# A nanobody against a bacterial heme-degrading monooxygenase

An arginine in a loop of this bacterial heme-degrading monooxygenase offers a binder a positive charge, hydrogen-bond donors and a long stem to pack against. Nearby lie a β-strand and helices bearing phenylalanines.

Target sequence: MIVVTNRIPVAEGHEIDFEDRFRERVHLVDQHPGFIRNEVHRPRPMKMDRETGAWSPDPDKQGYYEVKTWWRSFDDFVAWTKSESFREAHRDRPPKEMFAGPNVLEVHEVFTSTDLDV

Starting nanobody: DVQLVESGGGLVQPGGSLRLSCAASGFTISDSNLGWFRQAPGKEREFIGAIGGGGGSTYYADSEQGRFTISRDNSKNTLYLQMNSLRPEDTAVYYCAKDLFDGPDEGGFFMFIYWGQGTLVTVSS

A model of the two together, with the target as the first chain:
């Protein structure tokens, strides 16, 4: 099982528009063979006070949104990227102003999990 | 199989110039969106710029103003980064990358997934 993580640098002030767009699009991949799960994660940077050990939000850091997609195999992900449904999902691209830079994809293999369904 | 191999890194004096190469195999660069990134010690990987497939445009990070030029030679299946007026803060490992998509991306929308091993550039005072 693999996880493909799309790191998305959403530009400051575009978070609401980005989230509204993805709320409508999260289901575009869920019918493809080998699909397991899709999640969209907000950045939530945290810092620890070294004197007290307390955790709090870090307003001085800008994180990335992450779109995570779990697949039975990397070949299943690649097959999806070559599908017409993938091309249709990416034809209506968001405005360039919504982003502070390019997306970067990372691929990880799940070697262990506490989820019995994986 | 997609492969990317950077070369041309080395030691250069401040104010100098260097051209990096990225030899591609397993795909045709003329149809691909390609980019350059760098990573300085202890820092996250930083986007420099990209060139779109199918005769596409060049895109540069806002922080990279006028010193770096991206080009490609389709006959050699090779991407280039020309770096001029180098500074000590340009010391980093430089990576070329290939986008998931083939063909031009009209909005400069890229999803980089394939990476070379990197080439080290050192700018010493």
């Amino acid at each position: 099982m693999i996880v493909v993580t799309n790191r998305i640098p959403v530009a400051e002030g575009h978070e609401i528009d980005f989230e509204d767009r993805f709320r409508e699009r999260v289901h575009l991949v869920d019918q493809h063979p080998g699909f397991i799960r899709n999640e969209v994660h907000r950045p939530r940077p945290m810092k620890m006070d070294r004197e007290t050990g307390a955790w709090s939000p870090d307003p001085d850091k800008q994180g990335y949104y992450e779109v995570k997609t779990w697949w039975r195999s990397f070949d299943d992900f690649v097959a999806w990227t070559k599908s017409e449904s993938f091309r249709e999902a990416h034809r209506d691209r968001p405005p360039k102003e919504m982003f502070a830079g390019p997306n970067v994809l990372e691929v990880h293999e799940v070697f262990t999990s506490t989820d019995l369904d994986v | 199989d997609v492969q990317l191999v950077e070369s041309g890194g080395g030691l250069v004096q401040p104010g100098g110039s260097l051209r990096l190469s990225c030899a591609a195999s397993g795909f045709t660069i003329s149809d691909s969106n390609l980019g350059w990134f760098r990573q300085a010690p202890g820092k996250e990987r930083e986007f420099i710029g990209a060139i779109g497939g199918g005769g596409g445009s060049t895109y540069y990070a806002d922080s990279e103003q006028g010193r770096f030029t991206i080009s490609r030679d389709n006959s050699k299946n090779t991407l280039y980064l020309q770096m001029n007026s180098l500074r000590p803060e340009d010391t980093a490992v430089y990576y070329c990358a290939k986008d998931l998509f083939d063909g031009p991306d009209e909005g400069g929308f890229f999803m980089f997934i394939y990476w070379g091993q990197g080439t080290l550039v050192t700018v010493s005072s």

All structures and binding outcomes here come from computation rather than measurement. Residues are numbered sequentially along each chain, not by an antibody scheme.

At the start, the binder's CDR3 residues Phe110 and Phe112 pair backbone to backbone with the target's strand at Asn103 and Leu105. Binder Glu106 forms a salt bridge with the loop arginine, Arg93, while framework residues Phe37, Phe47 and Trp115 cover target Pro102 and Val104.

## Phe101Asn/Phe110Tyr

In CDR3, Phe101 rests on target Phe86, and Phe110 on target Pro102. With both edited, predicted binding is weaker, and the starting design stays. Tyr110 keeps the old contacts, but Asn101 only grazes Phe86, and binder Glu106 and Phe109 let go of target Arg93. Lost aromatic packing is a plausible cause, though neither edit is tested alone.

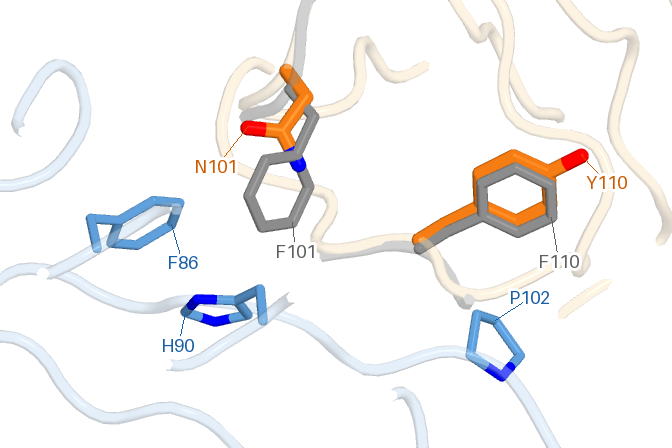
Phe101Asn/Phe110Tyr beside target Phe86, His90 and Pro102, with old side chains gray, new ones orange and target residues blue. Only one of the repeated predictions is pictured each time, with dashes for its possible hydrogen bonds; the description keeps to bonds found in a majority of the models.

## Phe109Pro/Met111Asp/Ile113Phe

Along CDR3, Phe109 touches target Arg93 and Phe99, Met111 touches Asn103 and Leu105, and Ile113 touches Leu105 and Val107. The candidate is predicted to bind more strongly and becomes the best design so far.

Pro109 keeps the packing and adds a backbone hydrogen bond to Arg93, although binder Glu106 loses its salt bridge. Asp111 hydrogen-bonds to target Asn6 and Asn103, and Phe113 extends its reach to target Phe74 and Phe77. Better polar pairing and a fuller hydrophobic patch may both contribute.

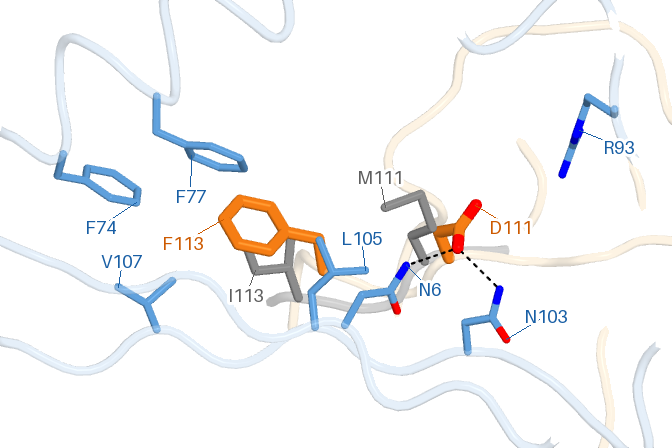
Met111Asp and Ile113Phe among target Asn6, Phe74, Phe77, Arg93, Asn103, Leu105 and Val107.

## Gly52Arg

Gly52, in CDR2, has no lasting contact with the target. Arginine here gives stronger predicted binding and is carried forward. It merely brushes target Lys96, but binder Tyr59 now packs against that lysine, binder Gly107 bonds to its backbone, and binder Asp105 forms a salt bridge with target Arg93. The benefit may be indirect, through settling of the neighbouring loops.

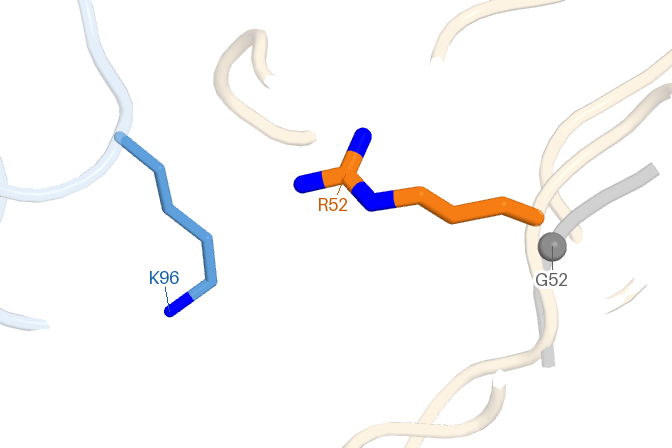
Gly52Arg near target Lys96.

## Arg52Asn/Gly107His/Pro109Arg

Arg52 skims target Lys96, while in CDR3 Gly107 bonds to that lysine's backbone and Pro109 lies against target Arg93, Pro94 and Phe99. Predicted binding is far weaker, and the edits are dropped. Asn52 makes no steady contact, and His107 loses the backbone bond. Arg109 adds hydrogen bonds but brings its positive charge close to Arg93, so repulsion may share the blame.

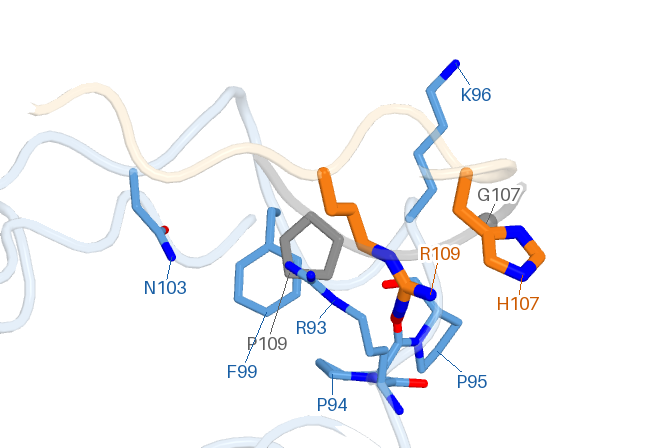
Gly107His and Pro109Arg beside target Arg93, Pro94, Lys96 and Phe99.

## Arg52Asp/Leu100Glu/Gly108Tyr

Leu100 of CDR3 sits against target Phe77, Thr81 and Phe86. Arg52 and Gly108 lightly touch target Lys96, and Gly108 also Pro94. This candidate is set aside with much weaker predicted binding. The binder shifts, placing Glu100 on target Leu105 and Tyr108 on Lys96 and Gly101, and binder Asp105 loses its salt bridge. A carboxylate probably suits the largely nonpolar helical patch poorly, though the other edits may matter too.

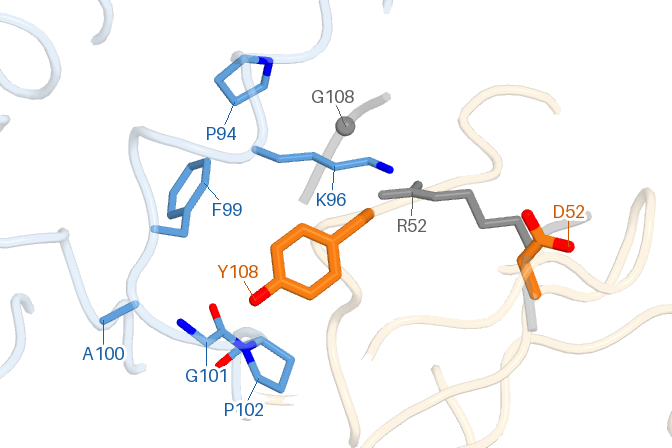
Arg52Asp and Gly108Tyr with target Pro94, Lys96, Phe99 and Gly101.

## Asp105Asn/Gly108Leu/Phe113Thr

Within CDR3, Asp105 pairs with target Arg93, Gly108 skirts Pro94 and Lys96, and Phe113 spans Phe74, Phe77, Leu105 and Val107. The edits weaken predicted binding and are not kept. Leu108 gains contact with Arg93, but neutral Asn105 cannot form the salt bridge, and Thr113 reaches only Leu105. Either loss could account for the result.

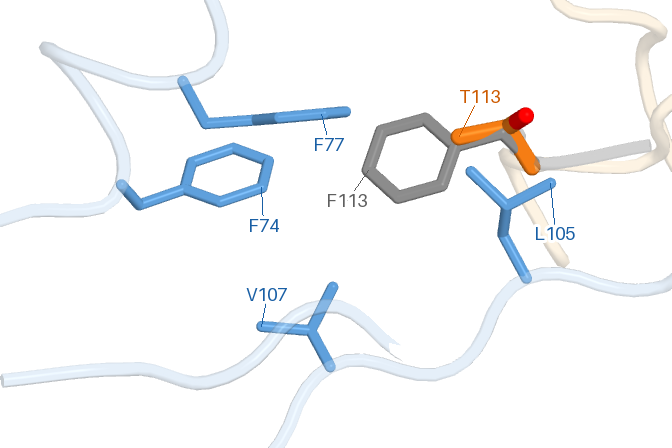
Phe113Thr facing target Phe74, Phe77, Leu105 and Val107.

## Asp111Ala

In the best design so far, Asp111 hydrogen-bonds to target Asn6 and Asn103 and also forms a salt bridge with Arg93. Alanine makes predicted binding far weaker, so aspartate stays. The methyl group scarcely reaches the strand, and binder Asp105 and Gly107 lose their bonds to the target loop. This single edit suggests that the carboxylate anchors a wider polar network.

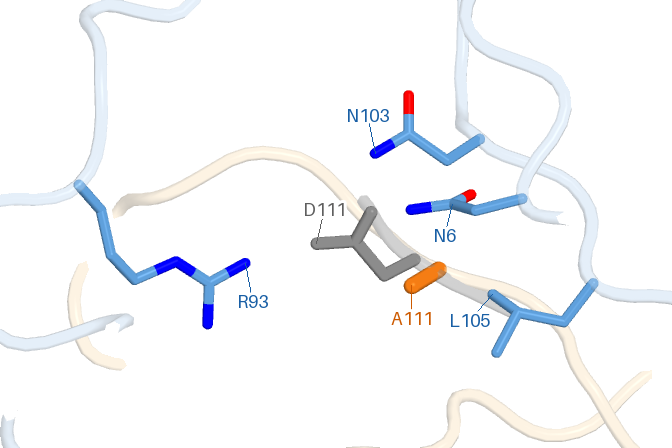
Asp111Ala among target Asn6, Arg93, Asn103 and Leu105.

## Gly103Tyr

The binder's Gly103 lies in CDR3 without a steady target partner. Predicted binding is essentially unchanged with tyrosine, and glycine is retained. The new ring leans on target Arg87, a contact that seems too peripheral to add much.

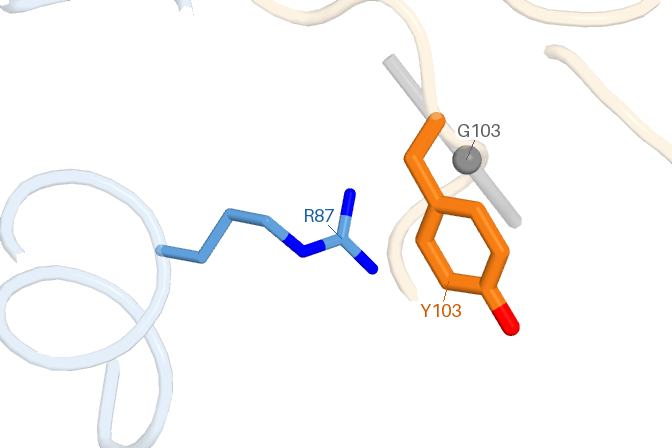
Gly103Tyr next to target Arg87.

## Leu100Met/Pro109Thr

Leu100 covers target Phe77, Thr81 and Phe86, while Pro109 meets Arg93, Pro94 and Phe99. The candidate is predicted to bind about as well, and is not adopted. Met100 touches target Phe86 and Leu105. Thr109 keeps the backbone bond to Arg93 and adds one to Pro94, but packs less widely. Gains and losses appear to cancel.

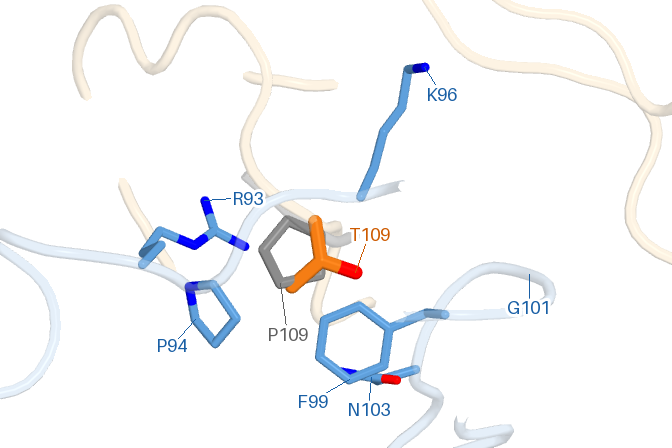
Pro109Thr with target Arg93, Pro94, Lys96 and Phe99.

## Gly108Gln

Gly108 makes only glancing contact with target Pro94 and Lys96. Weaker predicted binding follows the edit, so glycine remains. Gln108 finds no firm partner, binder Asp105 loses its salt bridge, and binder Pro109 leaves Pro94. This part of CDR3 may depend on glycine's small size or backbone freedom.

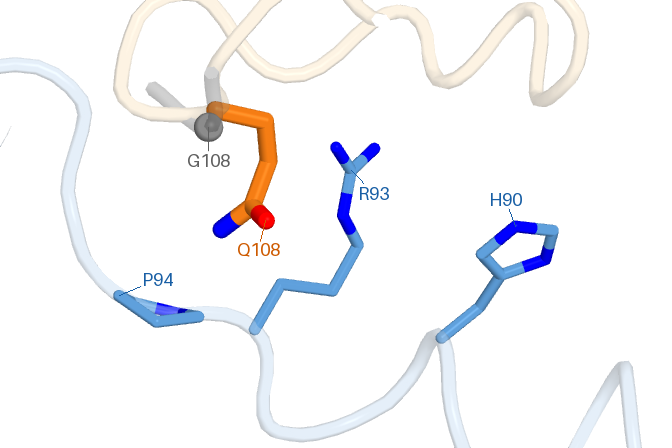
Gly108Gln near target His90, Arg93 and Pro94.

## Phe112Leu

Phe112 lays its ring on target Pro102 while its backbone pairs with Asn103 and Leu105. With leucine, predicted binding is far weaker, and the edit is discarded. No reliable bound arrangement emerges, so new contacts cannot be read. The ring may brace the strand pairing in a way that a smaller, branched side chain cannot.

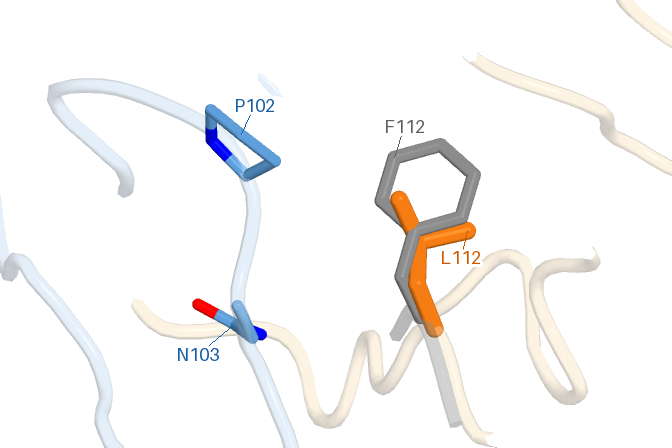
Phe112Leu laid onto the earlier design's pose, beside target Pro102 and Asn103.

## Asp99Glu/Phe113Asn

Asp99 of CDR3 just reaches target Arg93, whereas Phe113 nestles among Phe74, Phe77, Leu105 and Val107. Predicted binding weakens sharply, leaving the best design so far in place. The binder's position is uncertain. A polar amide facing that hydrophobic patch is a likely liability, but its effect cannot be separated from that of Glu99.

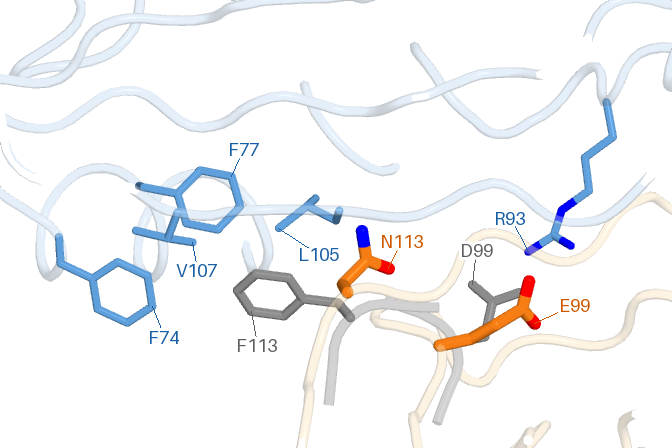
Asp99Glu/Phe113Asn with target Phe74, Phe77, Arg93, Leu105 and Val107.

## Tyr59Asn/Leu100Asp/Pro109Met

Tyr59 of CDR2 lies against target Lys96, Leu100 against Phe77, Thr81 and Phe86, and Pro109 against Arg93, Pro94 and Phe99. Much weaker binding is predicted, and none of the edits is kept. There is no dependable pose to explain why, although an acid at position 100 again accompanies a large loss.

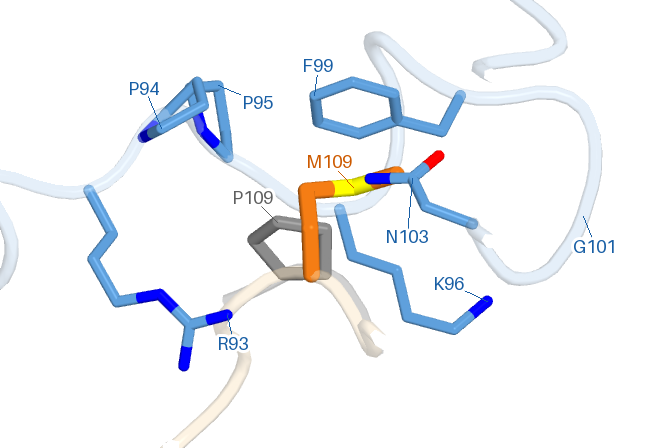
Pro109Met laid onto the earlier design's pose, near target Arg93, Pro94, Lys96 and Phe99.

## Leu100Ile/Phe101Arg

Leu100 contacts target Phe77, Thr81 and Phe86, and its neighbour Phe101 now contacts Phe86, His90 and Arg93. Predicted binding is stronger, and both edits are carried forward.

Ile100 and Arg101 keep the same partners, the long arginine presumably packing where the earlier, short asparagine could not. Yet Arg101 puts a like charge near Arg93, and binder Gly107 loses its backbone bond, so the contacts do not explain the gain.

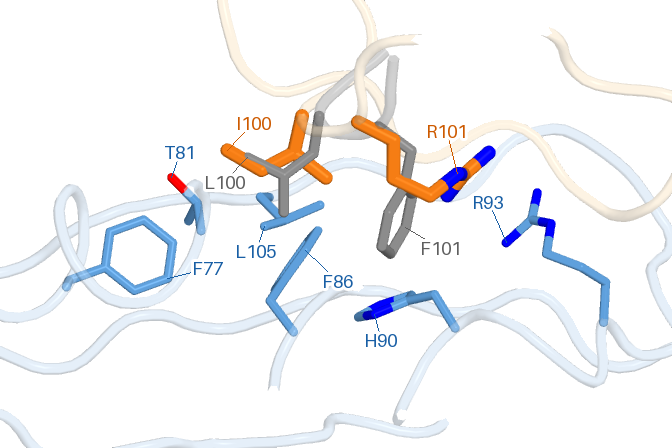
Leu100Ile/Phe101Arg against target Phe77, Thr81, Phe86, His90 and Arg93.

## Arg52Glu/Gly108Trp/Phe110Ser

Arg52 grazes target Lys96, and Gly108 skims the loop from Arg93 to Lys96. Phe110 presses on target Lys96 and Pro102 and bonds to the backbone of Asn103. This combination has weaker predicted binding and is dropped.

Trp108 gains contact with target Lys96, Phe99 and Gly101, but Ser110 keeps only the backbone bond, and binder Tyr59 leaves Lys96. The added bulk probably fails to repay the lost aromatic packing, and the charge reversal at position 52 may also count.

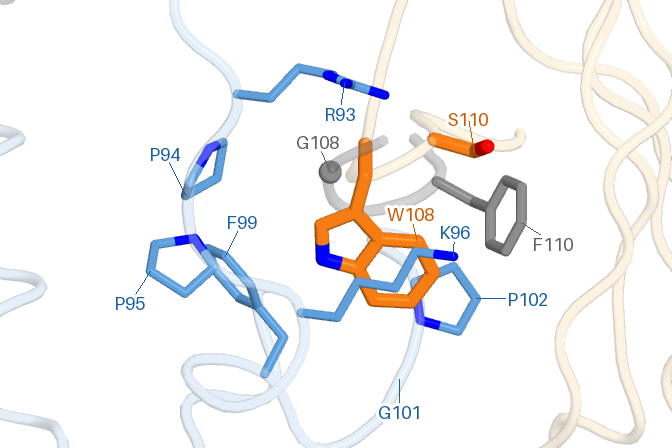
Gly108Trp and Phe110Ser beside target Lys96, Phe99, Gly101 and Pro102.

## What this target wants from a binder

The best design overall carries Gly52Arg/Leu100Ile/Phe101Arg/Phe109Pro/Met111Asp/Ile113Phe. Its predicted binding is far stronger than that of the starting nanobody, and its interface is modelled with confidence.

Final sequence: DVQLVESGGGLVQPGGSLRLSCAASGFTISDSNLGWFRQAPGKEREFIGAIRGGGGSTYYADSEQGRFTISRDNSKNTLYLQMNSLRPEDTAVYYCAKDIRDGPDEGGPFDFFYWGQGTLVTVSS

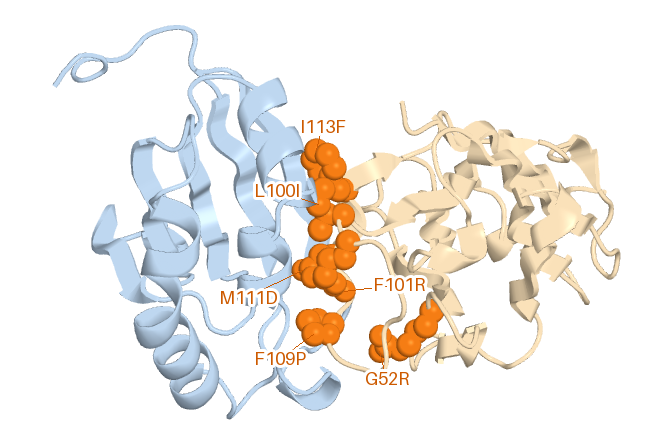
The final complex, with the target pale blue, the binder pale orange and side chains that differ from the start as orange spheres.

The predictions favor a CDR3 that pairs with the target's strand through binder positions 110 and 112, with phenylalanine at 112 over target Pro102 and framework aromatics alongside. Between them, position 111 calls for aspartate, which links target Asn6, Asn103 and Arg93. Single edits support both side chains, as well as arginine over glycine at 52 and glycine over glutamine at 108.

Combined edits give less certain guidance. They point to an aromatic ring at binder position 113 and an aliphatic side chain at 100 for the target's helical phenylalanines, a long or aromatic residue at 101, an acid at 105 facing target Arg93, and a compact residue at 109.

The predictions argue against acids at 100, small polar residues at 113, added bulk at 108, and removing either the carboxylate at 111 or the ring at 112. Positive charge near target Arg93 needs judging position by position, since arginine at 109 belongs to a candidate with far weaker predicted binding, while arginine at 101 belongs to the best design.